Target, a bacterial HEPN domain-containing protein: MDELVDYRLDSAKEKLESAKILLDNEHYKDSIGRSYYAIFSAVRAVLAKDAVDFAKHAGVISYFQREYIKTGIFDKKYSTYLQEAFQIRNNCDYNDFYIVAKADAEEQYARAVEYYDAVKMYLTQGK

Starting minibinder: MSERRRRELKAEIRRLARIAEGSSRPETFARIARYLLAGAEDDPAEEVEEEIRLFRRRVERALQ

The two are predicted to dock like this:
């Protein structure tokens, strides 16, 4: 496995571990942020396999949607997961008064775990 | 994050990348550093700090 690909998967896994700890300690906004960055790091691991990168989050998201979602490599739900995680994270990061429920943090964590598992399976197949 | 904090985090990323030039795979670490520097522009300080801890660990391991 490419060292950068492995680095990004490792980063995603650490973010999931942090998201769970934060969730269990009722830090829901912070947990949501970690869940987003876990998804984002997993997506970047796929891009690293293609030797592609982008400075902006939107470029990363657009590339993954075009090359991996529209092509059918990953299920369409992963586009929804990525877009919604990005939106919720932006609200949490840039609005001190944005309120999130426990259920929101639980859902984002579950989606991030599913995302990580799907990406890891894909990347280890092409070893 | 503050501009001062951003500059400090970027400086640490660059320092680690320079150290990694002595590794067996300096190009890989240079790629990682580019990603981290881009993240330091737009990401919260906490996220950038966590990425730096992972990067430092990888650089140190590569120089053993």
């Amino acid at each position: 496995m490419d060292e950068l690909v492995d680095y990004r998967l490792d980063s995603a896994k650490e973010k999931l571990e942090s998201a769970k700890i934060l969730l269990d300690n009722e830090h829901y906004k912070d947990s949501i942020g970690r869940s987003y960055y876990a998804i984002f790091s997993a997506v970047r691991a796929v891009l690293a396999k293609d030797a592609v990168d982008f400075a902006k989050h939107a470029g990363v998201i657009s590339y993954f949607q075009r090359e991996y979602i529209k092509t059918g490599i990953f299920d369409k739900k992963y586009s929804t997961y990525l877009q919604e995680a990005f939106q919720i994270r932006n609200n949490c990061d840039y609005n001190d008064f944005y309120i999130v429920a426990k259920a929101d943090a639980e859902e984002q964590y579950a989606r991030a775990v599913e995302y990580y598992d799907a990406v890891k399976m894909y990347l280890t197949q092409g070893k | 994050m503050s501009e001062r904090r951003r500059r400090e985090l970027k400086a640490e990323i660059r320092r680690l990348a320079r150290i990694a030039e002595g590794s067996s795979r300096p190009e890989t670490f240079a790629r990682i550093a580019r990603y981290l520097l881009a993240g330091a522009e737009d990401d919260p300080a906490e996220e950038v700090e966590e990425e730096i801890r992972l990067f430092r660990r990888r650089v140190e391991r590569a120089l053993q």

All structures and binding outcomes here are computed predictions, and none has been measured.

## Variant 1: Arg25Lys + Ile32Leu

Consider Arg25Lys + Ile32Leu: relative to the starting design, predicted affinity is essentially neither raised nor lowered. In a binder loop, Lys25 forms a salt bridge with target Glu3, which Arg25 only grazes. On helix 2, Leu32 rests against target Leu4 and Tyr7, as Ile32 does. Both substitutions conserve side-chain chemistry, and the starting design remains the running best.

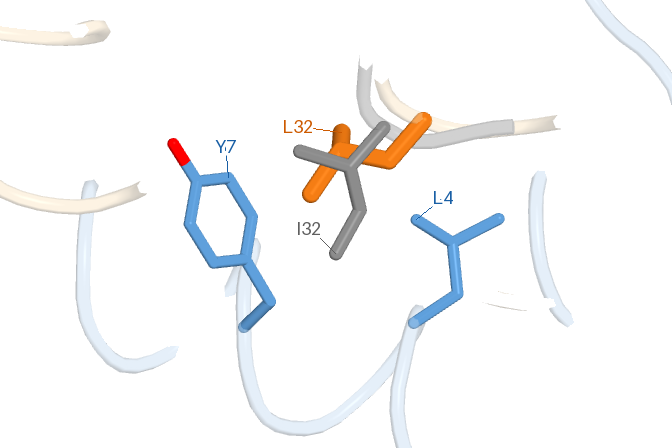
Ile32Leu beside target Leu4 and Tyr7, with the old side chain in gray, the new one in orange and target residues in blue. The close-ups each come from a single predicted structure, whose polar contacts are dashed; a bond that most other predictions lack is treated as absent in the text.

## Variant 2: Glu51Tyr + Arg57Leu

With Glu51Tyr + Arg57Leu, the binder is predicted to bind less strongly. On helix 3, Glu51 hydrogen-bonds to target Tyr7 and Ser11 and pairs with Arg8 and Lys15, while Arg57 pairs with target Glu14. The variant cannot be placed reliably on the target, plausibly because neither uncharged replacement can supply those salt bridges.

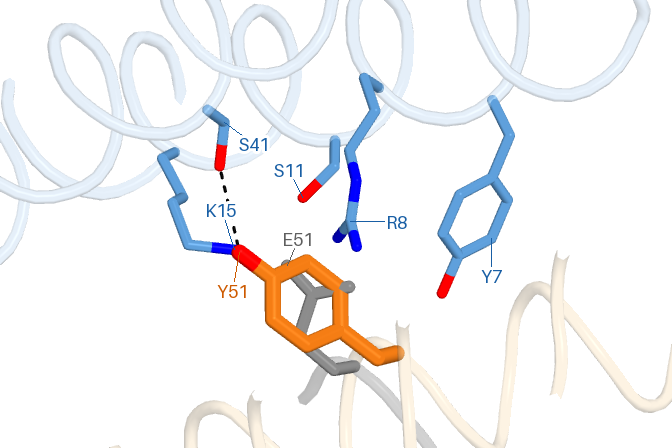
Glu51Tyr with target Tyr7, Arg8, Ser11 and Lys15.

## Variant 3: Ala38Val + Gly39Gln

Ala38Val + Gly39Gln is predicted to benefit binding. Neither original helix 2 residue contacts the target consistently. Val38 now lies against target Asp53 and Ala55, and Gln39 hydrogen-bonds to target Arg8 and leans on Arg44. Binder Asp42 also reaches target Lys56, while Asp43 and Arg58 gain salt bridges to target Arg44 and Glu3, respectively. The larger side chains seem to fill unused space, and this variant becomes the running best.

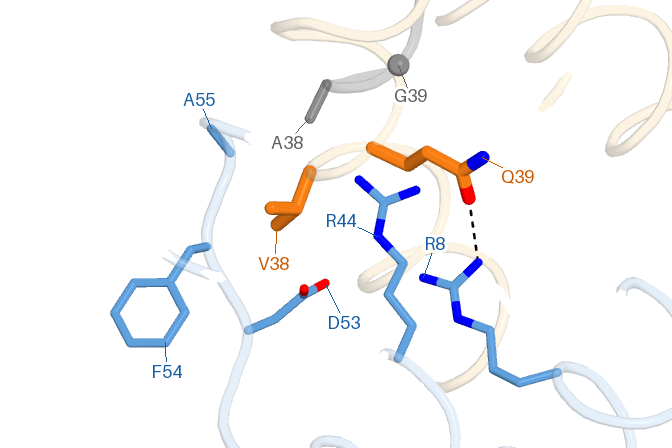
Ala38Val + Gly39Gln with target Arg8, Arg44, Asp53 and Ala55.

## Variant 4: Arg31Glu + Asp42Ser

For Arg31Glu + Asp42Ser, modelled affinity declines sharply. On helix 2, Arg31 pairs with target Asp2 and touches Leu4, whereas Glu31 holds no lasting contact. Ser42 trades the salt bridge to target Lys56 for a glancing touch on Ala55, and binder Ile32 leaves target Leu4. The lost charge pairing probably accounts for the drop.

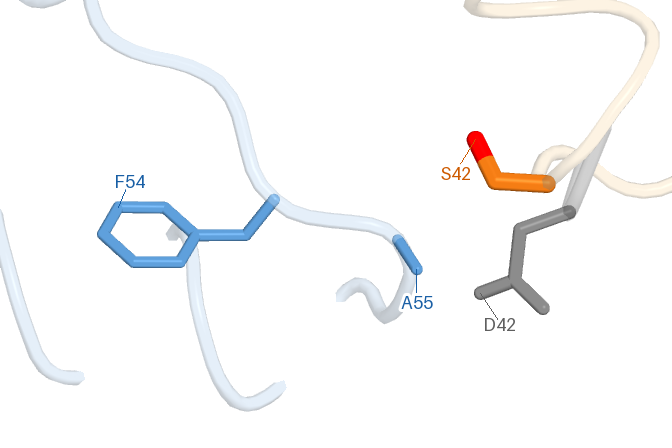
Asp42Ser near target Phe54 and Ala55, with the old binder overlaid on the new pose.

## Variant 5: Val38Met + Gln39Asp

The Val38Met + Gln39Asp variant is predicted to engage the target far less strongly than the running best. Met38 keeps target Ala55 but loses Asp53. Asp39 forms salt bridges with target Arg8 and Arg44, while binder Asp43 switches from Arg44 to target Arg89. Binder Leu36 and Asp42 stop packing against target Tyr7 and Lys56, respectively. The new charge pairs apparently cannot offset the disturbed packing.

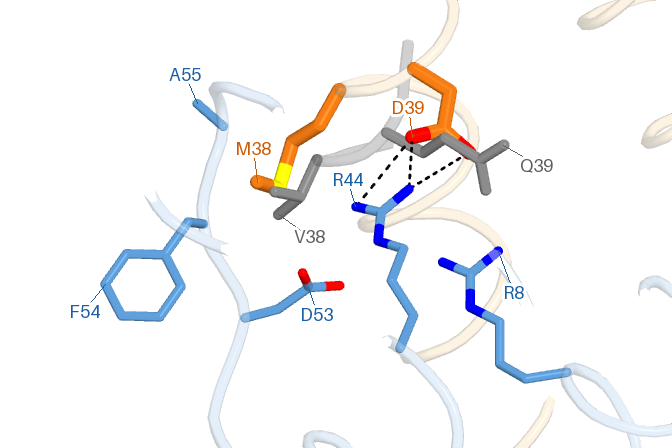
Val38Met + Gln39Asp with target Arg8, Arg44, Asp53 and Ala55.

## Variant 6: Ile32Trp + Leu54Ile

The computed effect of Ile32Trp + Leu54Ile on binding is strongly negative. Binder Ile32 and Leu54 meet target Tyr7 from different helices, with Ile32 also covering target Leu4 and Leu54 covering Asp10 and Ser11. No dependable complex emerges for the variant. A bulky indole at 32 or branching near the backbone at 54 may spoil this fit.

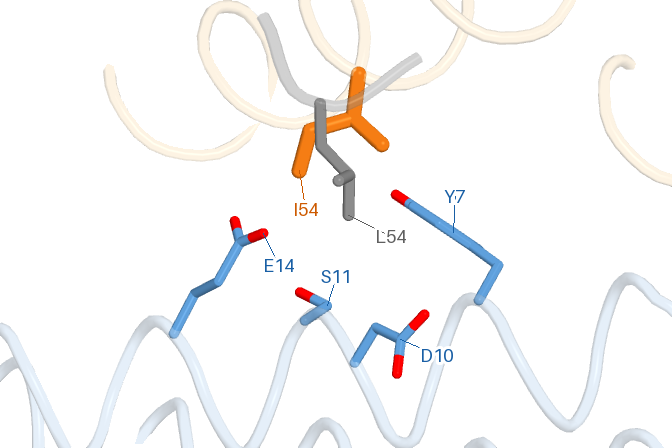
Leu54Ile with target Tyr7, Asp10, Ser11 and Glu14.

## Variant 7: Arg25Tyr + Leu36Tyr

Consider Arg25Tyr + Leu36Tyr: predicted affinity is greatly lowered. In the running best, Arg25 pairs with target Glu3, and Leu36 on helix 2 sits against target Tyr7. The variant's binding geometry is uncertain, so lost charge at 25 and crowding at 36 are only possible explanations.

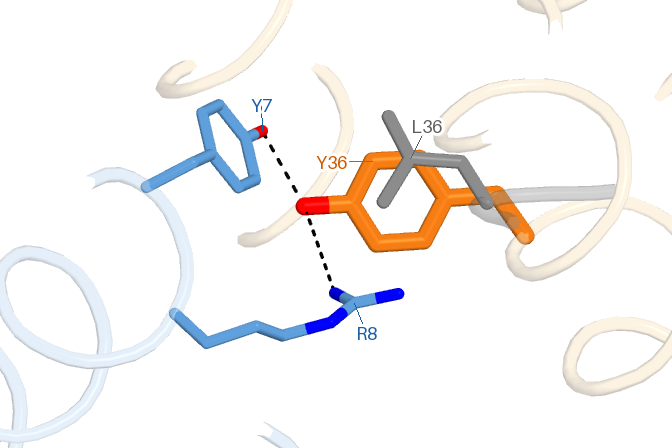
Leu36Tyr with target Tyr7 and Arg8.

## Variant 8: Glu50Asn + Leu54Val

If the binder carries Glu50Asn + Leu54Val, it is expected to bind less strongly. On helix 3, neutral Asn50 merely brushes target Arg34, the salt-bridge partner of Glu50. The shorter Val54 keeps target Tyr7 but no longer reaches Asp10 or Ser11. Target Glu3 gains packing from binder Arg25 but loses its bridge to Arg58. Either shortened side chain could loosen helix 3's hold.

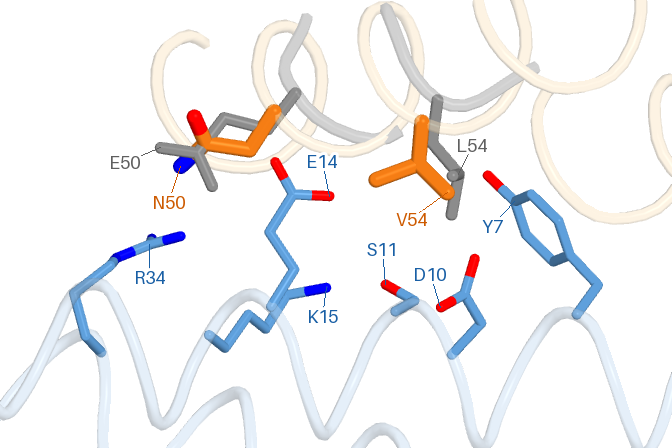
Glu50Asn + Leu54Val with target Tyr7, Asp10, Ser11 and Arg34.

## Variant 9: Val38Leu + Leu54Trp

Val38Leu + Leu54Trp is predicted to be detrimental to binding. Leu38 retains the contacts with target Asp53 and Ala55, but Trp54, despite its size, keeps only target Tyr7. Binder Thr28, Ile32 and Leu36 lose their respective packing against target Glu3, Leu4 and Tyr7, suggesting that the large ring pries helix 2 away.

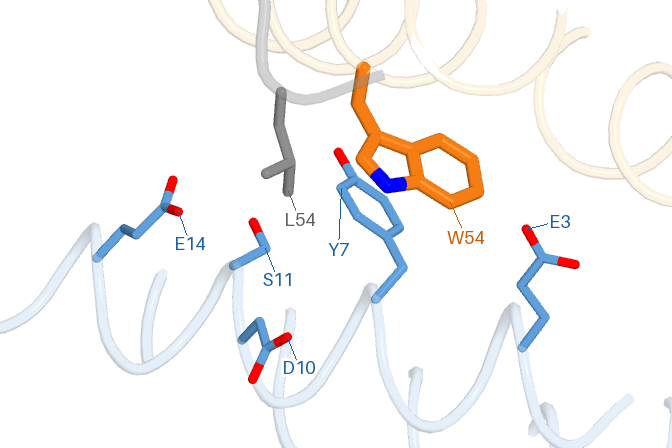
Leu54Trp with target Glu3, Tyr7, Asp10 and Ser11.

## Variant 10: Ile32Val + Glu46Lys

For Ile32Val + Glu46Lys, computed affinity declines. Val32, a carbon smaller, holds target Tyr7 but loses Leu4. On helix 3, Lys46 pairs with target Asp30, whereas Glu46 only skims Arg34. Other contacts form at target Glu3 and Tyr37, but binder Leu36 leaves target Tyr7 and Gln39 leaves target Arg8 and Arg44. The losses along helix 2 appear to outweigh the gains.

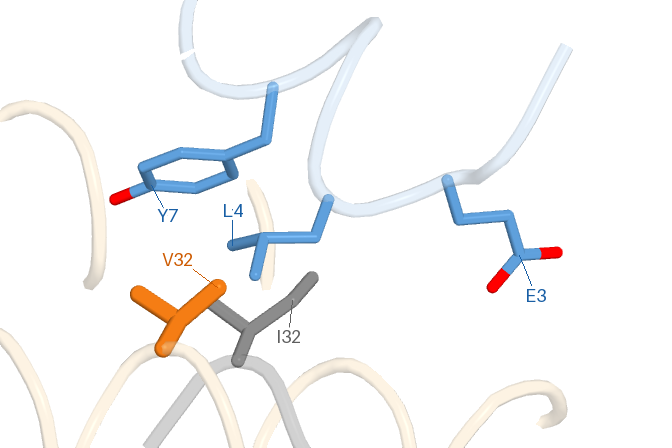
Ile32Val with target Glu3, Leu4 and Tyr7.

## Variant 11: Tyr35Gln + Asp43Leu

The Tyr35Gln + Asp43Leu variant is modelled as engaging the target much less strongly than the running best. Tyr35 on helix 2 lies against target Leu4 and Asp53, and loop residue Asp43 pairs with target Arg44 and hydrogen-bonds to His57. The variant has no trustworthy docked structure. Leucine can make neither polar interaction, which may contribute.

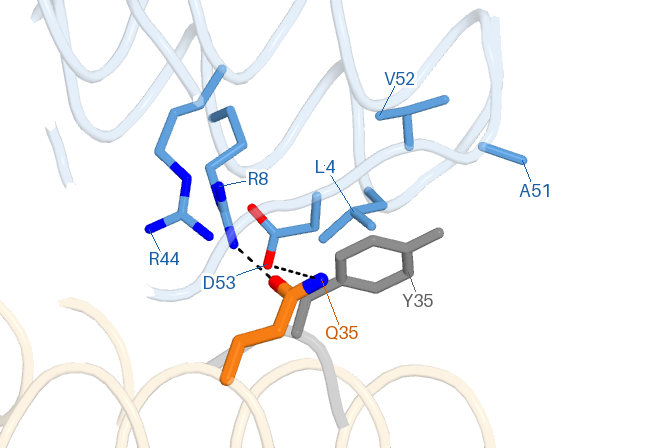
Tyr35Gln with target Leu4, Arg8, Arg44 and Asp53.

## Variant 12: Arg31Trp + Glu51Tyr

The predicted effect of Arg31Trp + Glu51Tyr on binding is heavily negative. Aromatic rings replace the charges that link binder Arg31 to target Asp2 and binder Glu51 to target Lys15. The Glu51 hydrogen bonds to target Tyr7 and Ser11 are also at stake. These sites probably prefer charged partners, though the variant's placement is too uncertain to show new contacts.

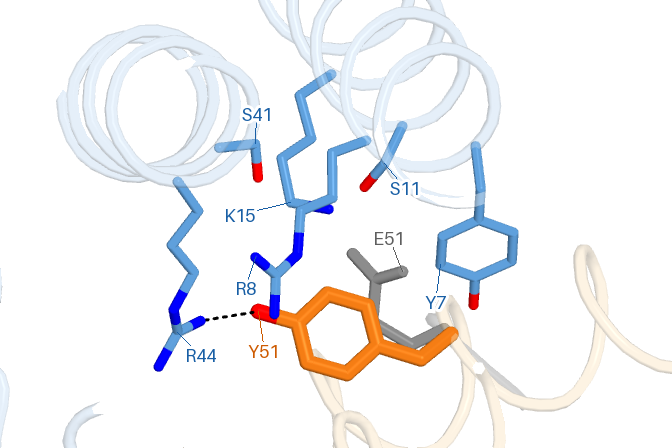
Glu51Tyr with target Tyr7, Ser11, Lys15 and Arg44.

## Variant 13: Arg57Lys + Arg58Val

Consider Arg57Lys + Arg58Val: modelled affinity is lowered. On helix 3, Lys57 preserves the salt bridge to target Glu14. Val58 still touches target Tyr7 but gives up arginine's bridges to Glu3, Asp6 and Asp10. Binder Thr28 gains a hydrogen bond to target Glu3, and Ile32 slips off target Leu4. Withdrawing a positive charge from this acidic patch is the likeliest cost.

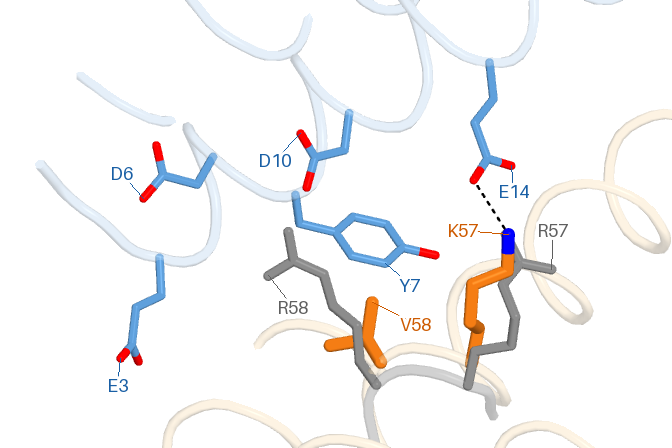
Arg57Lys + Arg58Val with target Glu3, Asp6, Tyr7, Asp10 and Glu14.

## Variant 14: Gln39Glu + Glu51Asp

With Gln39Glu + Glu51Asp, the binder is expected to bind less strongly. Glu39 pairs with target Arg8 and Arg44 but sits close to the like-charged Asp53. Asp51 pairs with target Arg8 and Lys15 and keeps the backbone hydrogen bond to Tyr7, yet loses the side-chain bonds to Tyr7 and Ser11. Binder Asp42 also loses its bridge to target Lys56. Repulsion and shorter reach may outweigh the added pairs.

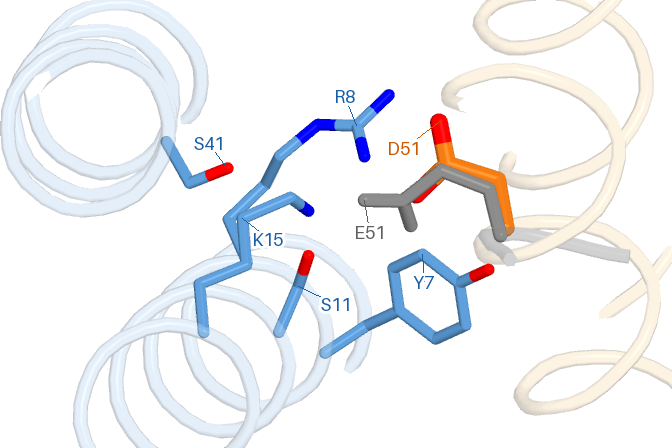
Glu51Asp with target Tyr7, Arg8, Ser11 and Lys15.

## Variant 15: Tyr35Ser + Val38Leu

Tyr35Ser + Val38Leu is predicted to be highly beneficial for binding. Where Tyr35 simply rests against target Leu4 and Asp53, Ser35 keeps Leu4 and hydrogen-bonds to Arg8 and Asp53. Leu38 covers target Asp53 and Ala55, as valine does. Binder Asp43 gains packing against target His57, and Glu50 a bridge to target Lys15. A small hydroxyl side chain may suit this charged site better than a ring, although neither substitution is tested alone. Both join the running best.

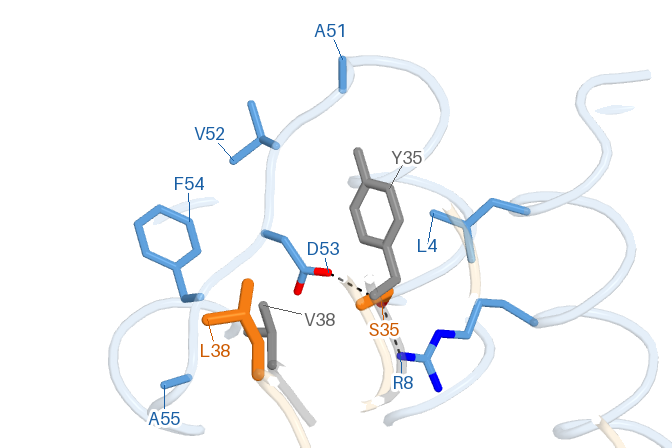
Tyr35Ser + Val38Leu with target Leu4, Arg8, Asp53 and Ala55.

## Variant 16: Thr28Ser + Phe29Leu

For Thr28Ser + Phe29Leu, predicted affinity improves. On helix 2, Ser28 meets target Glu3 as threonine does, and Leu29 just grazes it, where Phe29 has no stable contact. Binder Gln39 shifts its hydrogen bond from target Arg8 to Arg44, and Leu54 and Arg58 gain packing against target Glu14 and Glu3, respectively. Binder Ser35 loses its bond to target Asp53, and Glu41 leaves target Ala55. These mixed changes do not clearly explain the gain. Both substitutions are carried forward.

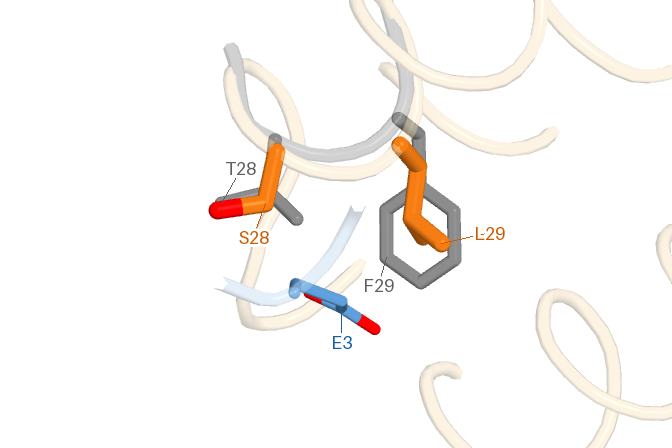
Thr28Ser + Phe29Leu with target Glu3.

## Variant 17: Ile32Arg + Pro44Thr

The Ile32Arg + Pro44Thr variant is predicted to engage the target far more weakly than the running best. Ile32 nestles among target Glu3, Leu4 and Tyr7, and loop residue Pro44 lies against target Tyr37. No convincing arrangement is found for the variant. A charge in a largely nonpolar contact, or a more flexible loop, could be responsible.

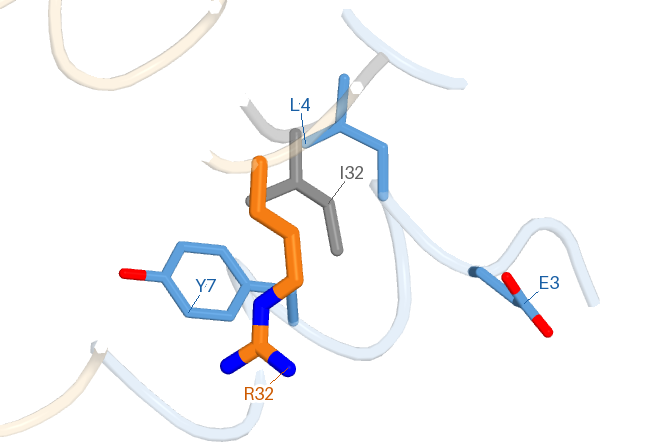
Ile32Arg with target Glu3, Leu4 and Tyr7.

## Variant 18: Ser35Ile + Glu51Tyr

The modelled effect of Ser35Ile + Glu51Tyr on binding is strongly negative. Ile35 replaces serine's hydrogen bonds, now to target Arg8 and Arg44, with packing against Leu4 and Asp53. Tyr51 keeps the backbone bond to target Tyr7 and reaches Arg44, but forfeits the side-chain links to Tyr7, Ser11 and Lys15. Among other shifts, binder Leu38 leaves target Asp53 and Phe54, and Glu50 nears the like-charged target Glu14. Both replacements seem poorly suited to this polar network.

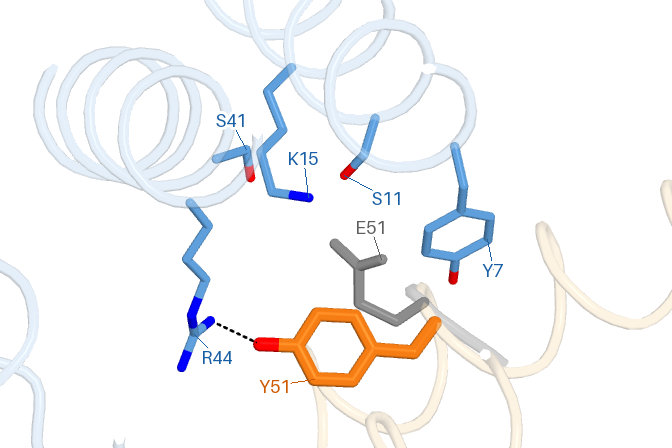
Glu51Tyr with target Tyr7, Ser11, Lys15 and Arg44.

## Variant 19: Arg25Lys + Leu54Val

Consider Arg25Lys + Leu54Val: computed affinity is lowered. Lys25 maintains the packing and salt bridge with target Glu3, while Val54 keeps target Tyr7 and Glu14 but loses Ser11. Binder Arg58 moves its packing from target Glu3 to Asp6. Because Lys25 is tolerated in variant 1 and Val54 also accompanies a decline in variant 8, valine's short reach is the more probable cause.

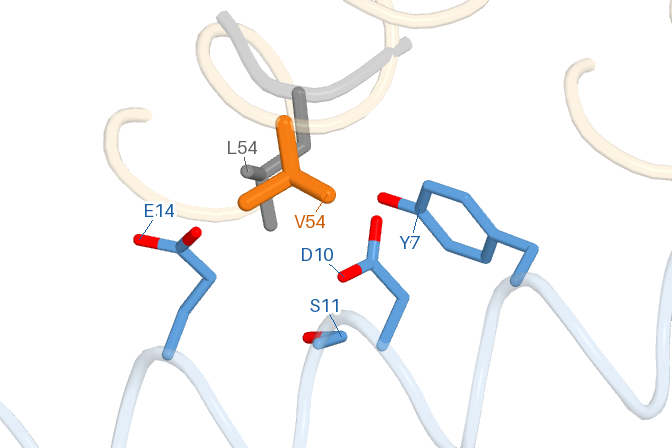
Leu54Val with target Tyr7, Asp10, Ser11 and Glu14.

## What the target wants

The overall best is variant 16: MSERRRRELKAEIRRLARIAEGSSRPESLARIARSLLLQAEDDPAEEVEEEIRLFRRRVERALQ

It differs from the start by Thr28Ser + Phe29Leu + Tyr35Ser + Ala38Leu + Gly39Gln and is predicted to bind far better, with a confidently modelled interface.

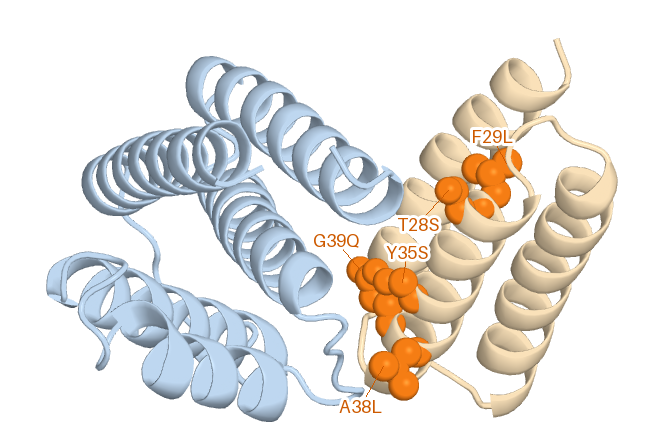
The whole final complex, with the target in pale blue, the binder in pale orange and side chains that differ from the start as orange spheres.

The predictions favor medium-sized aliphatic side chains around target Tyr7, supplied by binder Ile32, Leu36 and Leu54 alongside Phe55. Next to them, binder Glu51 has both the charge to pair with target Lys15 and the length to hydrogen-bond to Tyr7 and Ser11. On helix 2, the preferred combination is small, polar Ser35 facing target Arg8 and Arg44, neutral Gln39 against that same Arg44, and Leu38 on the target loop from Asp53 to Ala55.

Around this center, the predictions favor matched charges. Binder Arg25, Arg31, Arg57 and Arg58 serve the acidic target residues from Asp2 to Glu14, and lysine appears acceptable at 25. Binder Asp42 and Asp43 address target Lys56 and His57, while binder Glu47 and Glu50 pair with target Arg34.

Because the substitutions come in pairs, individual blame remains an inference. The predictions nonetheless argue against aromatic bulk at binder positions 32, 36, 51 and 54, valine at 32 or 54, an acid at 39, a shorter acid at 51, and removal of the surrounding charges. An extra salt bridge does not appear to pay when it costs existing packing or hydrogen bonds.